User: The target is a PspA-associated domain-containing protein: MIIRIMGEGQFDVENVDQDLLQKYDNQVEDAVNAGNEEAARTALKALHEYVTANGKAVADDYLGSSDVVIPFVDATLAEIAELLTGEGFIPDPA

The starting minibinder is: QNEFDKVIKKLFKIFFERVKELGFENYRFFINIFLDLVETYSKPLEKGIISLEEFEKAFLKEELTILEIFEKRRIKRRKKKKQSQ

Predicted structure:
Amino acid sequence: MIIRIMGEGQFDVENVDQDLLQKYDNQVEDAVNAGNEEAARTALKALHEYVTANGKAVADDYLGSSDVVIPFVDATLAEIAELLTGEGFIPDPA
Amino acid sequence: QNEFDKVIKKLFKIFFERVKELGFENYRFFINIFLDLVETYSKPLEKGIISLEEFEKAFLKEELTILEIFEKRRIKRRKKKKQSQ
Repeated sequence: MIIRIMGEGQFDVENVDQDLLQKYDNQVEDAVNAGNEEAARTALKALHEYVTANGKAVADDYLGSSDVVIPFVDATLAEIAELLTGEGFIPDPA
Repeated sequence: QNEFDKVIKKLFKIFFERVKELGFENYRFFINIFLDLVETYSKPLEKGIISLEEFEKAFLKEELTILEIFEKRRIKRRKKKKQSQ
């Protein structure tokens, strides 16, 4: 699965802890649903940091498309909420 | 020498025509997405790792994929809102 982190690039997350990835994604969703902008921004930053630190950055010549798009760390609450469907950014496991 | 500029203008037109067609209104947000894609693909282009043709194809595919992801999410949200009424 290829995640685009806006402002940071594309990352392969096949080998990260999938439960922890989902936990970070859920924290963003929970903060947005609560209408808490500071919590949502903090959670979004944490998700960015987890993916960039633990994912494998794609090669410079990688030309494949993204499966998931996570907005810029400075996205507004309205921008984050508009992109969520109550499932977060990352598809739930079956 | 201006072939890069021609490609960028073409990609910008295609992206924002699609943004408008899909009815997205937060143009500042989508401008920032476009600029992030320029940065993404300009790096390997400047290094000579990819050609301008490869730049254009990859950029176009990704910019349209991003809009498809956002449109699918918006459709799901509209269905959820109607069902809850």

Expert: Every structure and binding effect discussed here is a computational prediction, not a measurement.

User: With the starting design as the template, what does I50V+K61N+K80E do to the binder?

Expert: By the model, this mutant is about as likely to bind, so the template stays. The shorter V50 keeps target L63 but loses target D61, and N61 still only grazes target S65. The hydrogen bond from position 80 moves along the target backbone from T85 to G86.

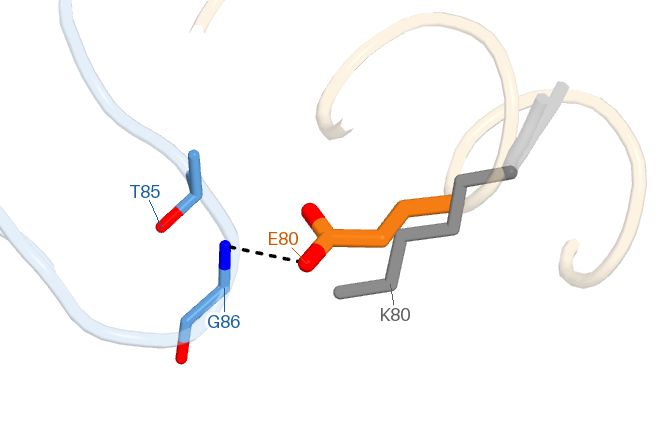
K80E beside target T85 and G86, with the old side chain gray, the new one orange and target residues blue. These views use one predicted model apiece and draw its polar contacts as dashes; the text goes by what most predictions agree on, which may be fewer bonds.

User: What about L37Q+A58V?

Expert: The model rates it less likely to bind, and it is dropped. In helix 2, polar Q37 loses leucine's contact with target R4, although binder Y41 gains a hydrogen bond there. V58, in helix 3, still meets target L63, but binder Y41 and I50 no longer do. Valine may crowd that hydrophobic cluster, though either substitution could be responsible.

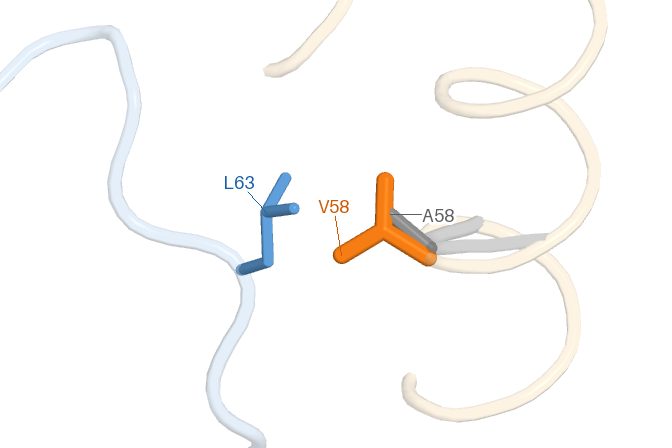
A58V beside target L63.

User: And F30Y+E54Q?

Expert: This mutant is more likely to bind, by the model, and becomes the template. Q54 rests against target L63, which glutamate only brushed, perhaps because a neutral amide suits a leucine better. Position 30 has no stable target contact before or after. Elsewhere, binder R77 reaches target L84 and binder K80 forms a salt bridge with target E87. Neither substitution can be credited alone.

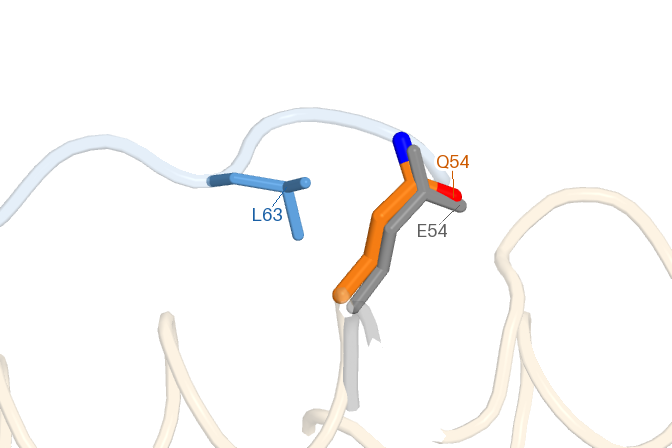
E54Q beside target L63.

User: How does R73I+K80Y fare?

Expert: The predicted chance of binding is essentially unchanged, and the template stays. I73 cannot make arginine's hydrogen bonds to the backbone of target G88 and F89, but lies against target L83 and T85. Y80 gives up the salt bridge to target E87. These polar links from helix 3 therefore seem dispensable.

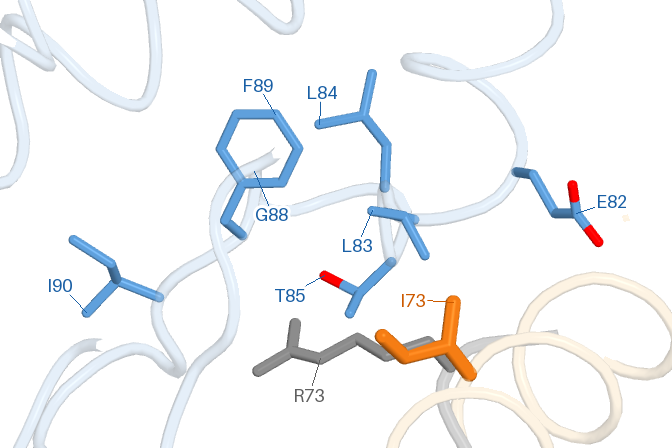
R73I with target L83, T85, G88 and F89.

User: What happens with I33L+L37I?

Expert: Binding becomes more likely in the model, so both substitutions enter the template. L33 keeps the hydrophobic contact with target M6, while I37 draws back from target R4. Binder F29 trades target P71 for M6, and some packing against target F72 and R4 is lost. A better fit around the methionine is one possible reason for the gain.

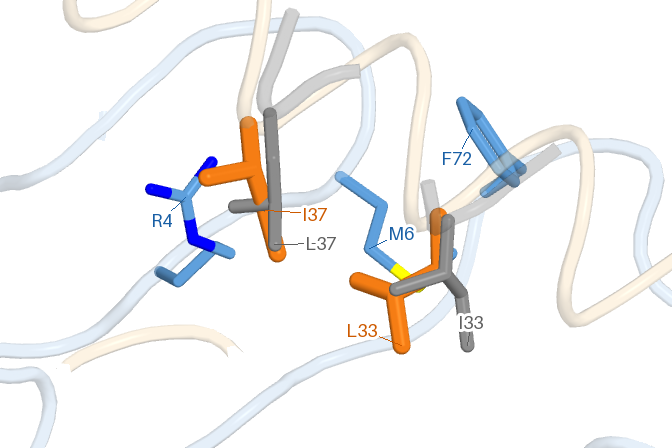
I33L+L37I with target R4, M6 and F72.

User: And K61N+T65V+L67I?

Expert: It is less likely to bind, by the model, and is set aside. N61 and V65 meet target S65 much as before, I67 makes no lasting contact, and binder Y41 gains a hydrogen bond to the backbone of target G64. The contacts do not explain the decline.

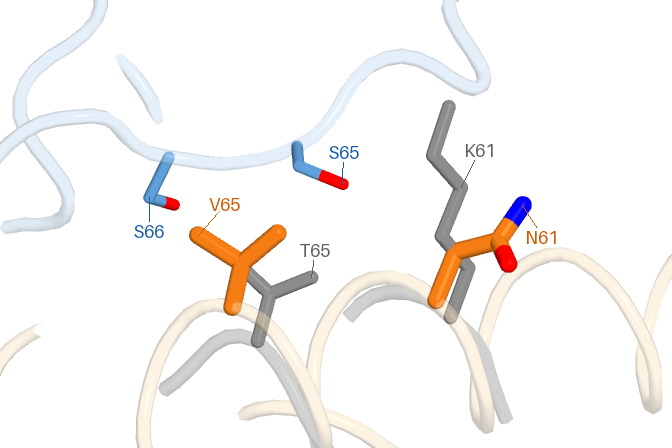
T65V+K61N with target S65 and S66.

User: What does F24Y+K43L+R77H do?

Expert: The model makes this mutant less likely to bind, so the template holds. Y24 engages target E82 more fully, and L43 loses a faint contact with target D60. H77 hydrogen-bonds to the target backbone at T85 instead of E82. Arginine's long reach to E82 may matter, though it is not tested alone.

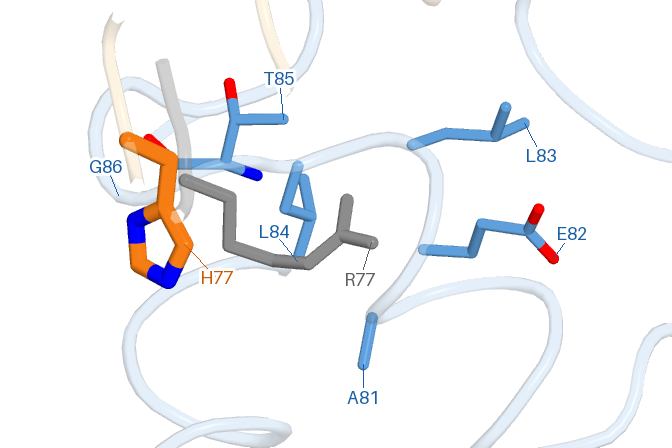
R77H with the target stretch from A81 to G86.

User: How about I69P+R73L+R77N?

Expert: This one is far less likely to bind, by the model, and is discarded. P69 loses target D67, L73 loses its hydrogen bonds to the target backbone, and N77 lets go of target E82. Proline probably disrupts helix 3 as well. Since the R73I mutant is tolerated, positions 69 and 77 are the stronger suspects.

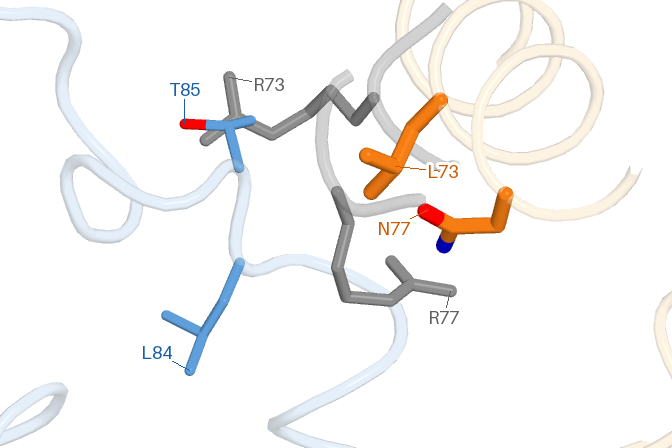
R73L+R77N with target L84 and T85, the old binder overlaid on the new pose.

User: And E62D+I69Y+R77M?

Expert: Predicted binding is much less likely, and the template stays. D62 keeps the salt bridge to target R4 but shifts its hydrogen bonding from target S66 to S65, suggesting that length matters as well as charge. Y69 leaves target D67 for V68, V69 and F89, while M77 leaves target E82 for T85. Any of these shifts could contribute.

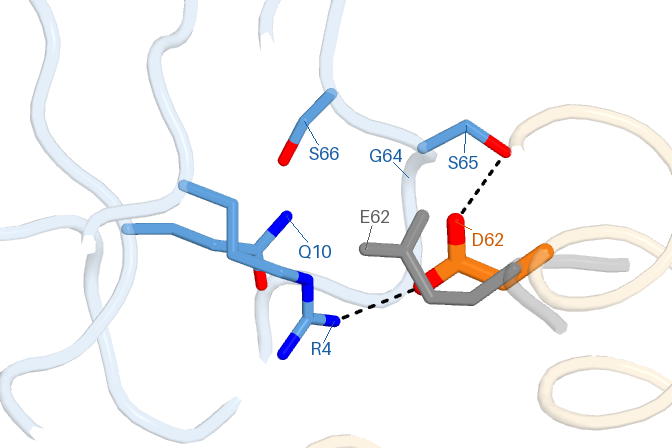
E62D with target R4, S65 and S66.

User: What about Q1S+L52I+K61N?

Expert: By the model it is more likely to bind, and it becomes the template. Positions 1 and 52 make no consistent target contact in either form, and position 61 still just skims target S65. The contacts offer no explanation, and K61N also appears in earlier mutants that do not improve.

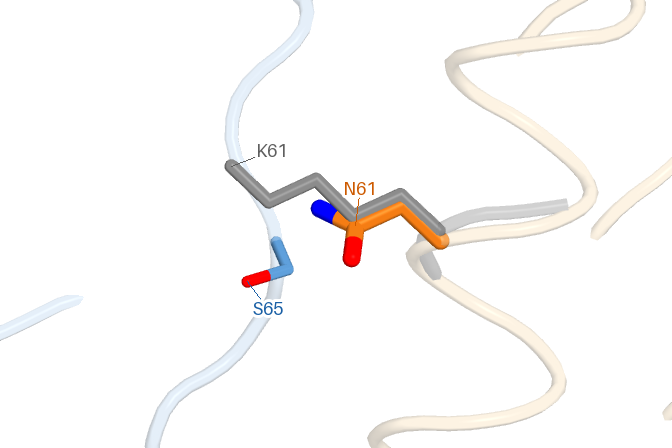
K61N beside target S65.

User: How does I37V+A58F+E62Q compare?

Expert: It is far less likely to bind in the model and is not kept. Neutral Q62 loses the salt bridge to target R4 and the hydrogen bond to the side chain of target S66, while retaining the backbone bond. V37 stays at the edge of target R4, and bulky F58 still meets target L63. The missing carboxylate is a plausible cause, possibly with crowding at position 58.

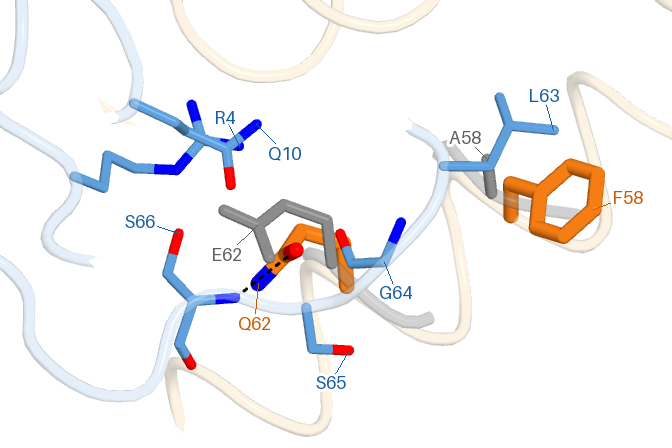
E62Q+A58F with target R4, L63, S65 and S66.

User: And F29Y+L33E+E62F?

Expert: The model finds it much less likely to bind, so it is dropped. The mutant cannot be placed reliably on the target, leaving its contacts unknown. In the template, F29 and L33 cover target M6, and E62 pairs with target R4. Putting a charge by the methionine and removing one by the arginine probably spoils both sites.

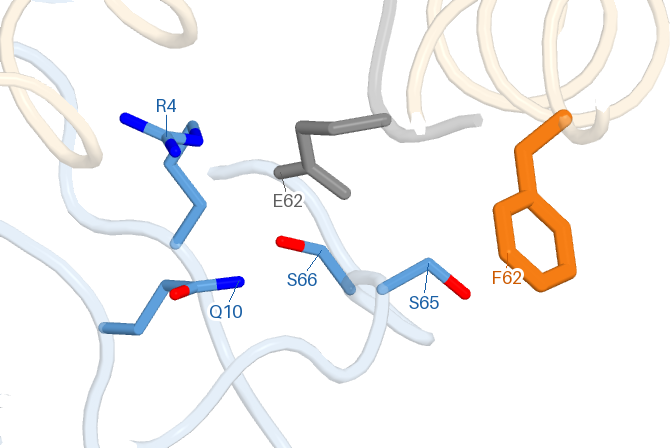
E62F with target R4, S65 and S66, the mutant overlaid on the template's pose.

User: What does N32A+I50V+R77M do?

Expert: This mutant is less likely to bind, by the model, and the template stands. Small A32 loses most of asparagine's contact with target F72, while V50 keeps target L63. M77 settles by target T85 without arginine's hydrogen bonds to the backbone of target E82 and L84. Because I50V appears in a tolerated mutant, the other substitutions seem likelier causes.

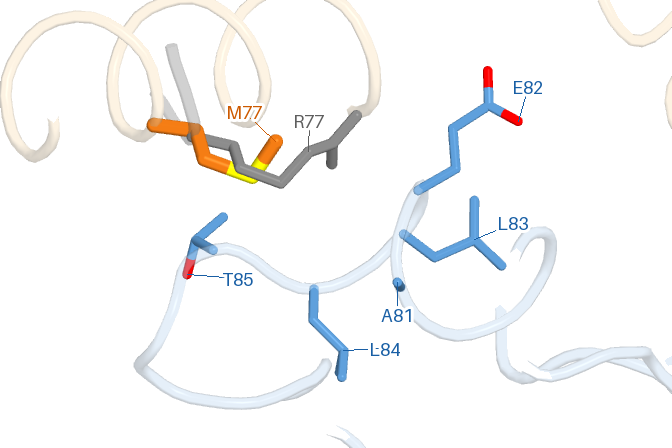
R77M with the target stretch from A81 to T85.

User: How about I69F+R73H?

Expert: Binding is far less likely, the model predicts, and neither substitution is kept. Both rings lie against target T85 and P91. Position 69 abandons target D67, position 73 loses its bonds to the target backbone, and binder N26 loses its hydrogen bond to target E79. Given the tolerated R73I mutant, poorly fitting rings seem a better explanation than the missing arginine alone.

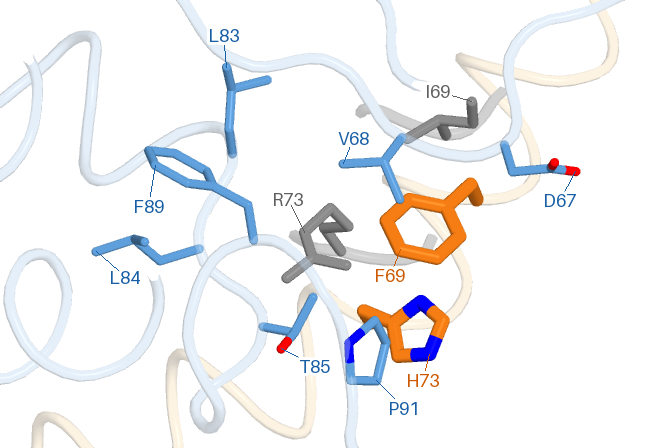
R73H+I69F with target D67, T85, F89 and P91.

User: And D36R+I69R?

Expert: By the model, it is far less likely to bind, so the template remains. No dependable arrangement of the complex emerges. The template's D36 forms a salt bridge with target R4 and a hydrogen bond to the backbone of target G7, and arginine there would probably repel R4. R69 also replaces the isoleucine beside target D67, so the effects cannot be separated.

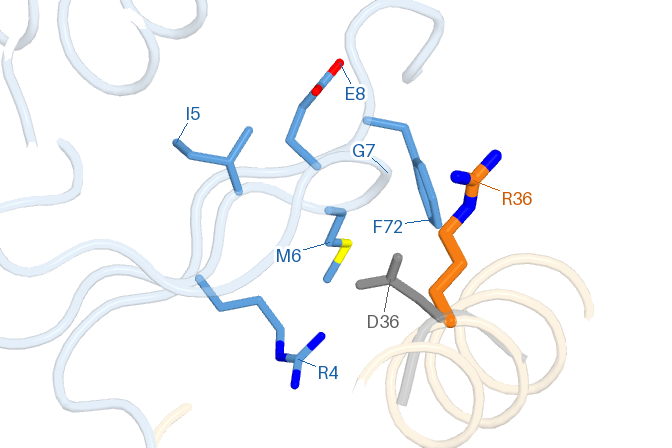
D36R with target R4, M6 and G7, the mutant overlaid on the template's pose.

User: What happens with E62Q+F70L?

Expert: The mutant is much less likely to bind in the model and is set aside. Q62 again loses the salt bridge to target R4 and the side-chain bond to target S66. The smaller L70 keeps target L83 but loses target V69, and binder N26 and R77 release target E79 and E82, respectively. This again points to binder E62, although F70L may contribute.

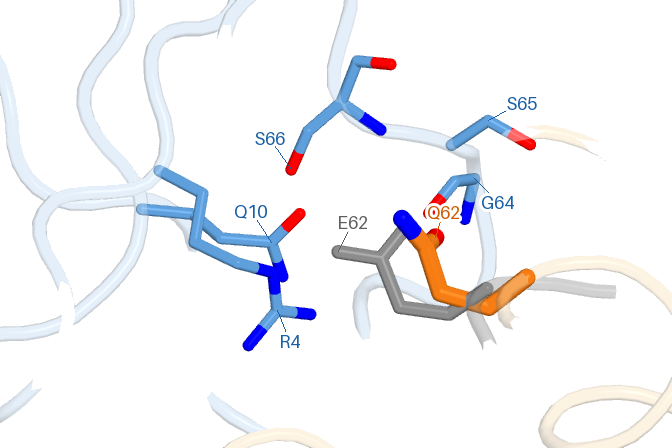
E62Q with target R4, S65 and S66.

User: Which design comes out best, and what does this target want?

Expert: The best carries Q1S+F30Y+I33L+L37I+L52I+E54Q+K61N. By the model it is far more likely to bind than the start, with a confidently predicted interface. Its sequence is: SNEFDKVIKKLFKIFFERVKELGFENYRFYINLFLDIVETYSKPLEKGIISIEQFEKAFLNEELTILEIFEKRRIKRRKKKKQSQ

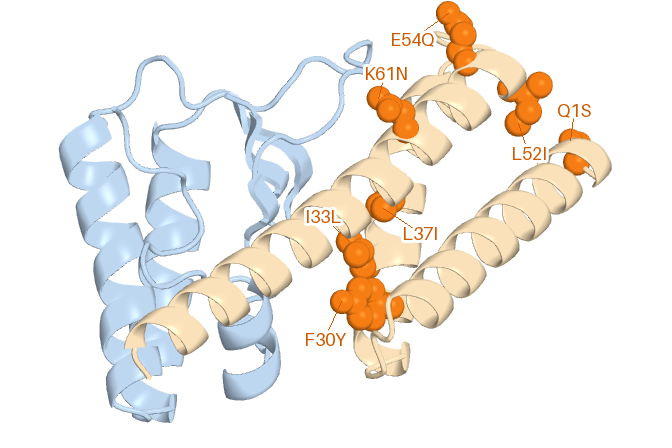
The final complex, with the target pale blue, the binder pale orange and side chains that differ from the start as orange spheres.

The predictions favor acidic binder residues around target R4: D36, and especially E62, which also reaches target S66. They favor hydrophobic side chains nearby, with binder F29 and L33 against target M6, binder Y41, I50 and a small A58 around target L63, and binder F70 against target V69 and L83. In helix 3, they also favor I69 beside target D67 and R77 bonding to the target backbone at E82. Binder R73 and K80 appear more replaceable.

The predictions argue against shortening or neutralizing binder E62, replacing R77, or introducing a negative charge at 33, a positive charge at 36, or proline, arginine or an aromatic ring at 69. Every mutant combines substitutions, so these preferences for individual positions remain inferences.